Substitutions in a minibinder against futalosine hydrolase

Our target is futalosine hydrolase from Pedobacter: MKLLIVAATAPEINLLIQHFDLPDADFIETADFDVLITGVGMTATAFALGRYLNQSYDLVLNLGIAGSFDFSLPLGGLVNIVSDTFSELGAEDHDRFLPIETLGFGKSSYHSTGGPVTAILDELPRVKGITVNKVHGNADSIRQAVTSFQPVAESMEGAAVFYAAAQLQIPAIQVRSISNYVEPRNRERWQIGPAIASLNLWAIRFLTNA

We start from this 70-residue minibinder: MRESTPADAEKAIRLLKYAIEQLVKEGYTDEQIEGVIRFFARFYSDAVGNDEEFIEEMKRYLREVRRANQ

Predicted starting complex, target first:
Amino acid sequence: MKLLIVAATAPEINLLIQHFDLPDADFIETADFDVLITGVGMTATAFALGRYLNQSYDLVLNLGIAGSFDFSLPLGGLVNIVSDTFSELGAEDHDRFLPIETLGFGKSSYHSTGGPVTAILDELPRVKGITVNKVHGNADSIRQAVTSFQPVAESMEGAAVFYAAAQLQIPAIQVRSISNYVEPRNRERWQIGPAIASLNLWAIRFLTNA
Amino acid sequence: MRESTPADAEKAIRLLKYAIEQLVKEGYTDEQIEGVIRFFARFYSDAVGNDEEFIEEMKRYLREVRRANQ
């Protein structure tokens, strides 16, 4: 089995890089897995995957942080994002958002198509995600996103990873740690460092037991 | 199927200690860092033995790191 690990930034997989003594590069090949650092956002992610993802890979593992719309999920907790939607892909019609499917120009929702059935992955809550170019921080826009998509997690890359994997029929999973709640601007409550640490400890365990 | 070895457990514990050091340096609170310690104890249970004893040992390590950085 050949695994591609996908992250937007090196800091999001910093302990993984340290643990496996990985070189400072955006694309890294090892005996057991490869690593792709894509850059932040769905555009950079899709472009990097277009260059590096190919049929030699049996599984894509997307790692990163996420915001949570669900305040019952603890900061630093991990989620298995099993579906993800390009929530901005569509058109406005007055106060309504028309997804790209309604316009007849494609598909905006993608799902995880599998992975190894392991206790480590199965212990994580399975949640819905959205993928955005602008993270939410306004009460009205948050309410609209909740009403339209009933999301749990928010990231800037997740749907693009599922999209790219789907084009090549390669299974993908997405695991993110909750760095913040999605709420009107409250950055002092963000716990990026602890979230990244827990994510990486999980990922290293997954790689050594999968 | 992968198997955890004693050397793997030692590497994982060193990694946790490194994470603690970095989080202290970044200004996170003891409560935030204890969350990571408890996460490690759960997901590396075969490496830590008794969870509560391990957590208390790592909390002592956290205090040592705090003193060294003062």

Every structure and every effect on binding here is predicted by computation rather than measured.

1. In this binder, Arg2Leu with Val36Gln is predicted to reduce binding sharply. Before the change, Val36 in the binder's second helix rests against target Pro194 and Ala197, while binder Arg2 only grazes target Thr208 and Asn209. The variant cannot be placed reliably, so we have no new contacts to inspect. A polar amide may suit that small nonpolar patch poorly, but this step cannot separate the two substitutions. The starting design remains the current lead.

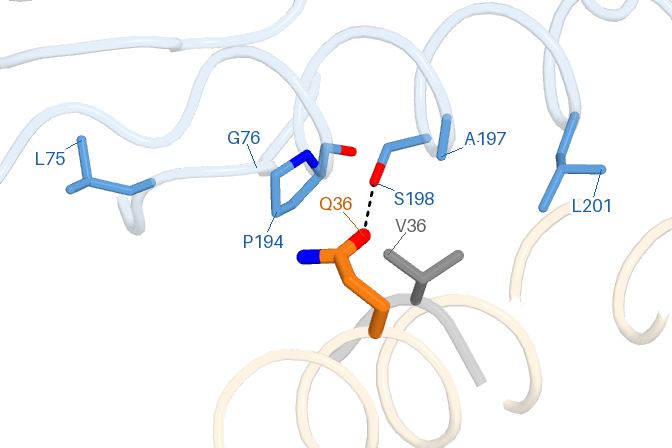
Val36Gln, with the old side chain in gray, the new one in orange, and target residues including Pro194 and Ala197 in blue. Each close-up shows one of several predicted models, with close polar atoms joined by dashes; the description keeps to bonds found in a majority of the models.

2. With Leu23Ile and Tyr44Trp in place, predicted binding is about the same as for the current lead. Isoleucine in the binder's first helix covers target Gly193 and Pro194, just as leucine does. At loop position 44, tryptophan keeps the hydrogen bond to the backbone of target Leu201, loses the one to Arg205, and leans on Ile204 and Arg205. Similar side chains seem to do similar jobs, and we keep neither substitution.

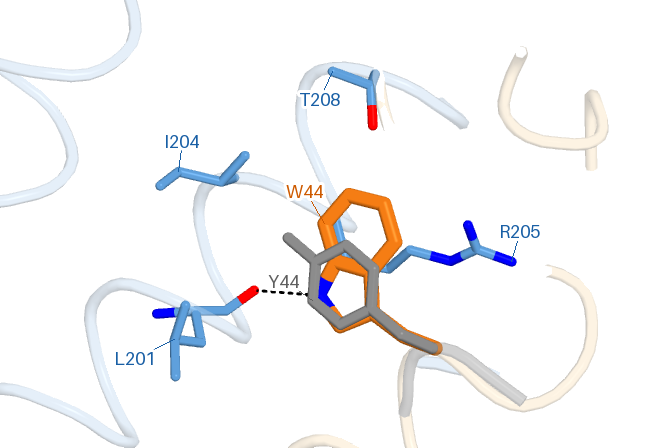
Tyr44Trp beside target Leu201, Ile204, Arg205 and Thr208.

3. According to the prediction, Leu23Trp with Glu26Gln makes the binder much worse at holding the target. In the current lead, Leu23 lies against target Gly193 and Pro194, and binder Glu26 just brushes that glycine. No trustworthy arrangement emerges for the variant. Perhaps tryptophan is too bulky so close to the target's backbone, although the lost charge could also matter. We discard both.

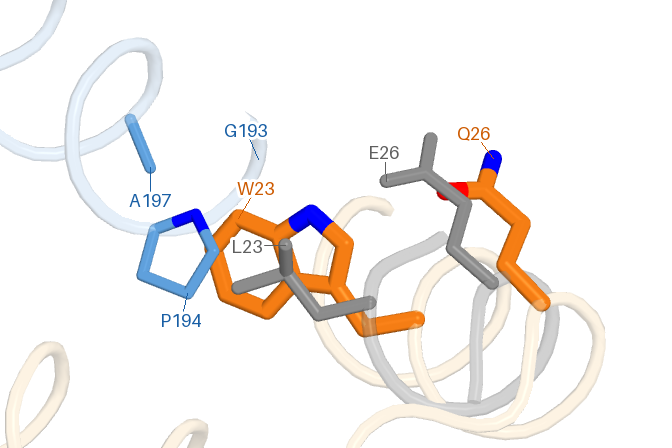
Leu23Trp and Glu26Gln with target Gly193, Pro194 and Ala197.

4. Met1Gln with Asp8Glu, set against the current lead, gives stronger predicted binding. The binder's first residue, previously without a steady partner, now settles against target Ile120. Position 8, in the first helix, makes no lasting target contact with either acid. The new contact at the chain's tip may help, but we cannot assign the gain to either substitution. This variant becomes the current lead.

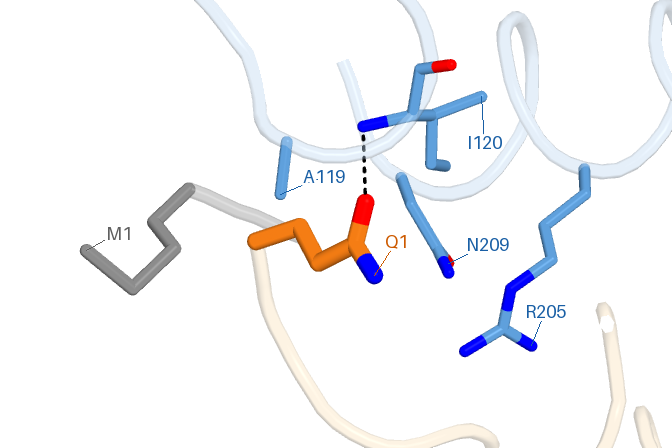
Met1Gln near target Ala119, Ile120 and Asn209, with the old binder laid onto the new pose.

5. Modelled binding with Glu26Lys and Asp46Thr worsens greatly. Binder Asp46, in a loop, forms a salt bridge with target Arg205, which neutral threonine cannot replace. The hydrogen bonds from binder Ser4 and Tyr44 to that arginine also disappear, and Lys26 gives up a faint contact with target Gly193. Unravelling the network around Arg205 is a plausible cause, though the charge reversal may contribute. Neither substitution stays.

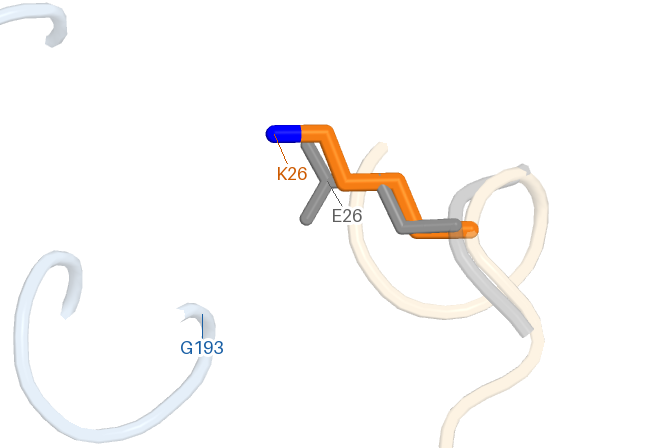
Glu26Lys shown with target Gly193.

6. Gln1Met with Phe39Asn probably improves binding, and the predicted gain is large. Phe39, in the binder's second helix, touches target Leu78, Ser198, Leu201 and Trp202. The smaller asparagine instead hydrogen-bonds to target Ser198 and the backbone of Gly76, while binder Phe43 takes over the contacts with Leu78 and Leu201. So the interface appears to gain polar bonds while keeping its nonpolar surface covered. The restored Met1 reaches target Asn209 as well as Ile120. We carry both substitutions forward, alongside Glu8.

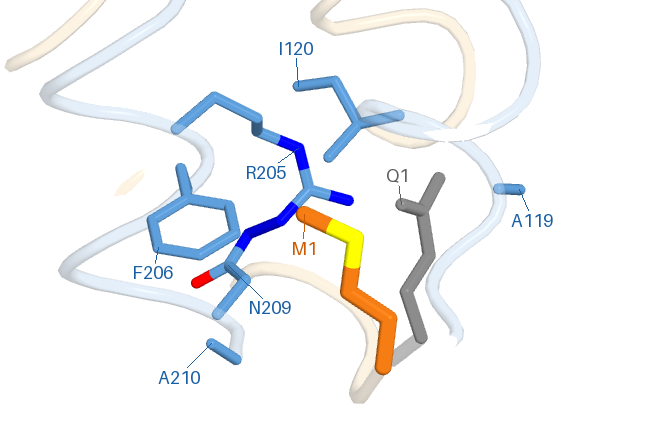
Gln1Met among target residues including Ile120, Arg205 and Asn209.

7. In this binder, Arg2Leu with Glu3Asp leaves predicted binding essentially unaltered. In the binder's opening loop, position 2 loses its hydrogen bond to the backbone of target Thr208, and position 3 loses a glancing contact with target Asn209. A new hydrogen bond from binder Glu8 to target His19 may compensate. Tolerance of Arg2Leu here points toward Val36Gln as the trouble in step 1, although the backgrounds differ. The current lead stands.

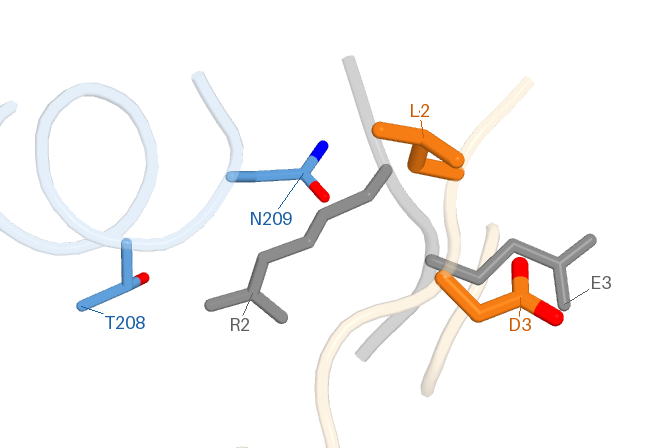
Arg2Leu and Glu3Asp beside target Thr208 and Asn209.

8. With Leu15Lys and Ala19Met in place, computed binding is far weaker than for the current lead. The binder's Leu15, in the first helix, nestles among the target's Leu15, His19 and Leu201, whereas lysine only skims target Gln18 and His19. Binder Met19 makes fuller contact than alanine, reaching target Leu15, Ala197 and Leu201. That apparently cannot offset putting a charge at a largely nonpolar site, or the methionine may itself crowd the interface. We drop the pair.

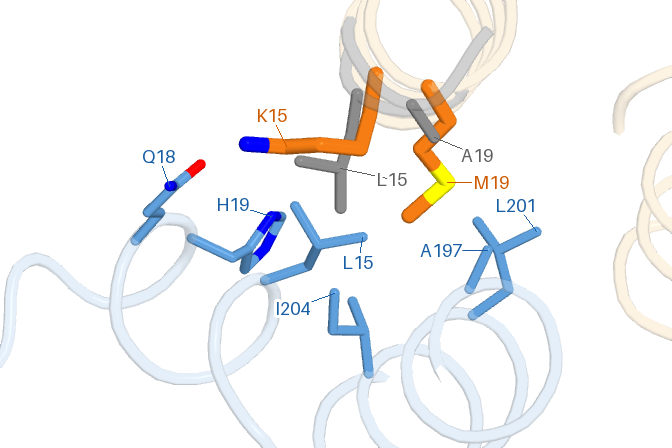
Leu15Lys and Ala19Met with target residues including Leu15, Gln18, His19 and Leu201.

9. According to the prediction, Leu23Gly with Tyr28Arg leaves the binder far less able to hold the target. Glycine has no side chain to cover target Gly193 and Pro194. In the binder's adjoining loop, Arg28 still meets target Pro194 but lacks tyrosine's hydrogen bond to the backbone of Gly193. Both substitutions strip contacts from the same patch, which likely explains the loss. Neither is kept.

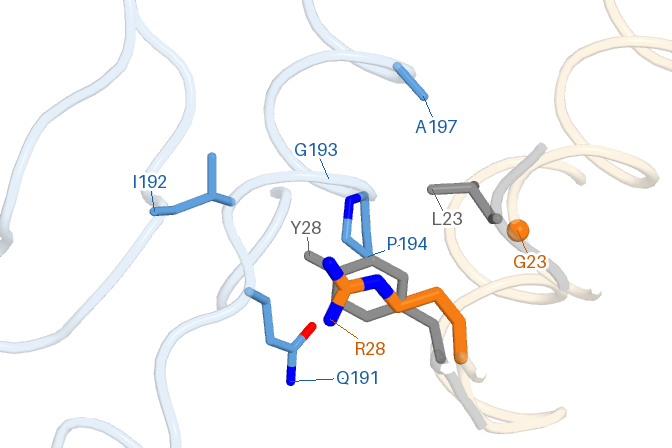
Tyr28Arg and Leu23Gly near target Gln191, Gly193 and Pro194.

10. Predicted binding with Met1Gly and Phe40Ile worsens markedly. Glycine gives up methionine's contacts with target Ile120 and Asn209 and scarcely reaches Thr118. Ile40, in the binder's second helix, keeps phenylalanine's contact with target Leu201 and adds Ser198, but neighboring Asn39 loses its hydrogen bond to that serine. Binder Arg2 also loses its bond to target Thr208. Contacts gained elsewhere seem not to make up for these losses, and we stay with the current lead.

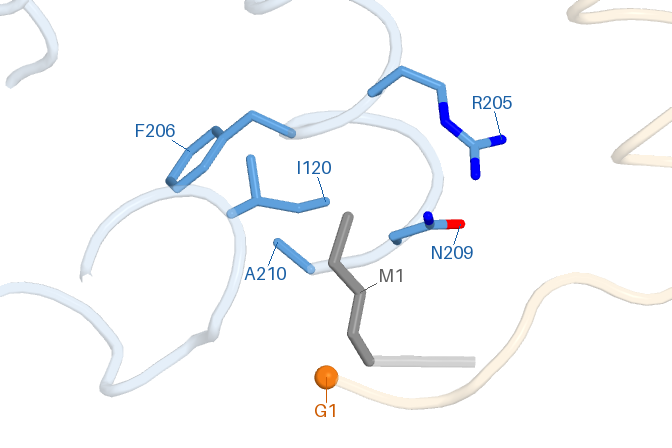
Met1Gly with target residues including Ile120 and Asn209.

11. Ser4Leu with Asp51Pro, compared with the current lead, is predicted to bind more strongly. Serine in the binder's opening loop hardly reaches target Arg205 and Asn209, whereas leucine lies against Arg205, perhaps along the nonpolar stretch of its side chain. The backbone of binder Arg2 gains a hydrogen bond to that arginine as the backbone of Phe43 loses one. Position 51, in the third helix, has no steady target contact before or after, so any effect of proline is presumably indirect. Both substitutions enter the current lead.

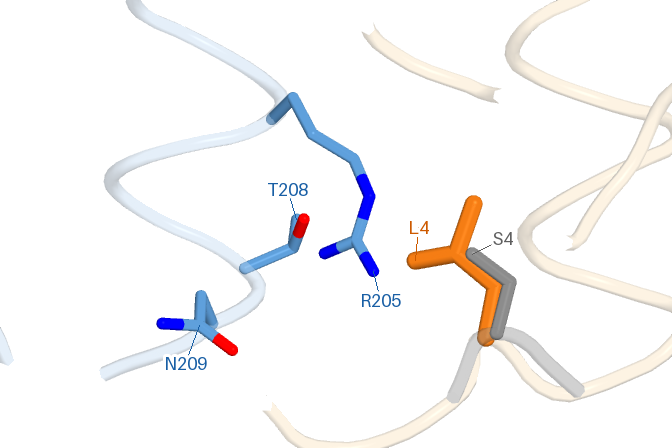
Ser4Leu beside target Arg205, Thr208 and Asn209.

12. Leu15Ile with Phe40Glu probably impairs binding, by a wide margin in the prediction. In the current lead, binder Leu15 and Phe40 both touch target Leu201. The variant yields no dependable complex. Burying glutamate against a leucine should be costly, and isoleucine's different branching may also fit poorly, but both explanations are inferences. We keep neither.

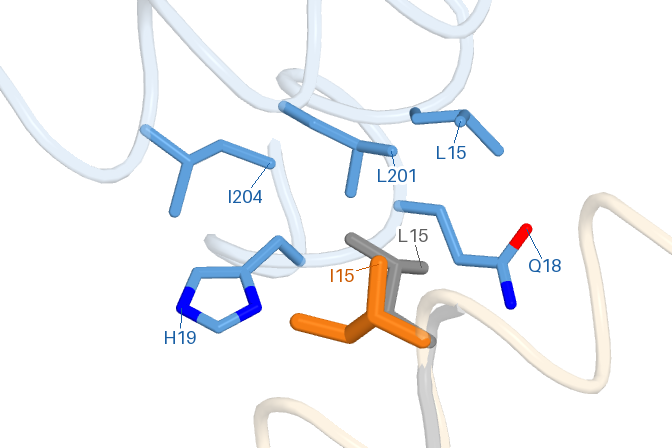
Leu15Ile near target Leu15, His19 and Leu201, with the variant laid onto the earlier design's pose.

13. In this binder, Phe43Tyr with Tyr44Asn is expected to reduce binding severely. Tyr43, ending the second helix, keeps target Leu78 and Trp202, trades Leu201 for Leu124, and bonds through its backbone to Arg205. Binder Asn44 still touches target Arg205 but loses tyrosine's hydrogen bonds to the backbones of Leu201 and Arg205. Since tryptophan is tolerated in step 2, position 44 may need a large aromatic side chain, though the added hydroxyl at 43 could share the blame. The current lead is unchanged.

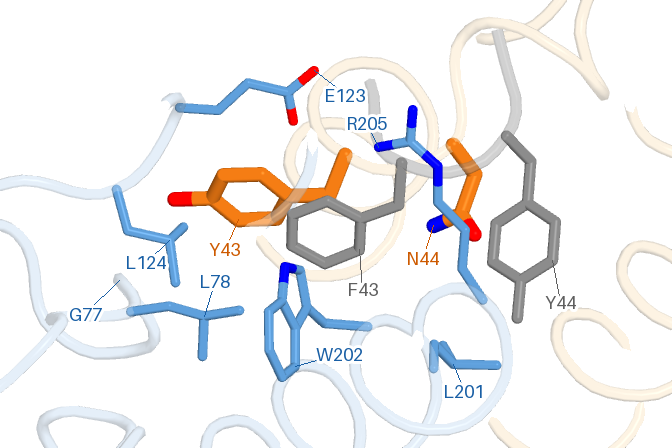
Phe43Tyr and Tyr44Asn among target residues including Leu78, Leu201, Trp202 and Arg205.

14. With Met1Gln and Glu10Ala in place, modelled binding roughly matches the current lead. Glutamine keeps the contact with target Asn209 and exchanges methionine's nonpolar contact with Ile120 for hydrogen bonds to the backbones of Ala119 and Ile120. Binder position 10, in the first helix, has no steady target partner either way. This hints that Phe39Asn matters more than Gln1Met in step 6, without isolating it. We do not adopt the pair.

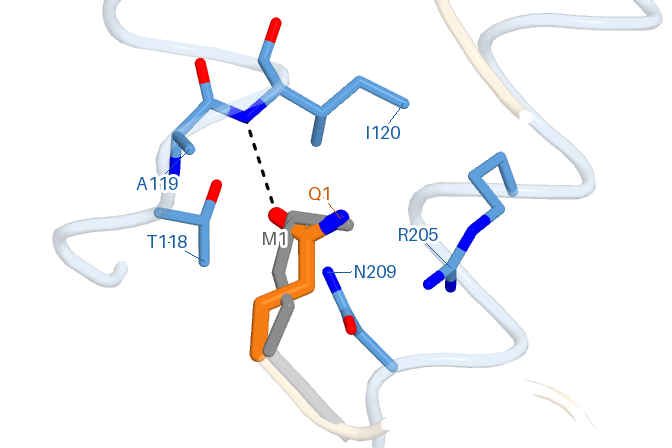
Met1Gln with target residues including Ala119, Ile120 and Asn209.

15. According to the prediction, Lys11Arg with Tyr18Gln makes the binder neither better nor worse at holding the target. Both sit in the first helix. Arginine, like lysine, touches target His19 and hydrogen-bonds to its backbone. Binder Gln18 replaces tyrosine's contacts with target Leu15 and Gln18 with a hydrogen bond to the latter, apparently an even trade. The current lead stays.

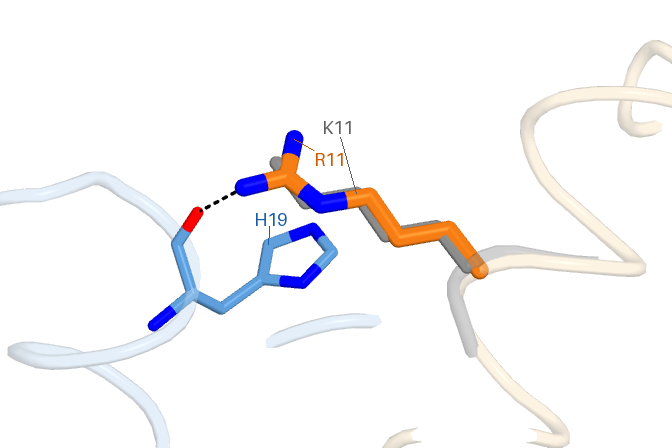
Lys11Arg beside target His19.

The best design overall is the one from step 11, which differs from the start by Ser4Leu, Asp8Glu, Phe39Asn and Asp51Pro. It has a confidently modelled interface and is predicted to bind far better than the starting design.

Here is its sequence: MRELTPAEAEKAIRLLKYAIEQLVKEGYTDEQIEGVIRNFARFYSDAVGNPEEFIEEMKRYLREVRRANQ

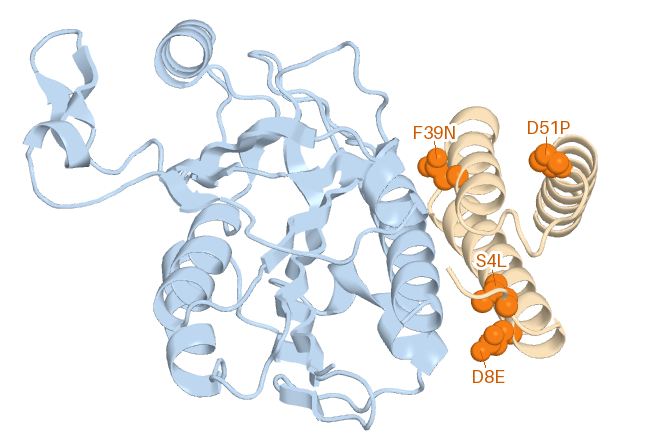
The whole final complex, with the target in pale blue, the binder in pale orange, and side chains that differ from the start as orange spheres.

So what does this target want? The predictions favor a nonpolar center, with binder Leu15, Phe40 and Phe43 gathered around target Leu201. Around target Gly193 and Pro194, they favor leucine or isoleucine at binder position 23, tyrosine at 28 and a compact nonpolar residue such as valine at 36. At binder position 39, the better designs have asparagine, bonded to target Gly76 and Ser198. Target Arg205 is best served by an acid at binder position 46, a large aromatic at 44 and possibly leucine at 4. The binder's edges appear more forgiving, accepting methionine or glutamine at 1, lysine or arginine at 11, and tyrosine or glutamine at 18.

Because the substitutions come in pairs, each of these preferences is an inference. With that caution, the predictions argue against charges at binder positions 15 and 40, glycine at 1 or 23, tryptophan at 23, arginine at 28, a polar amide at 36 or 44, and removal of the acid at 46.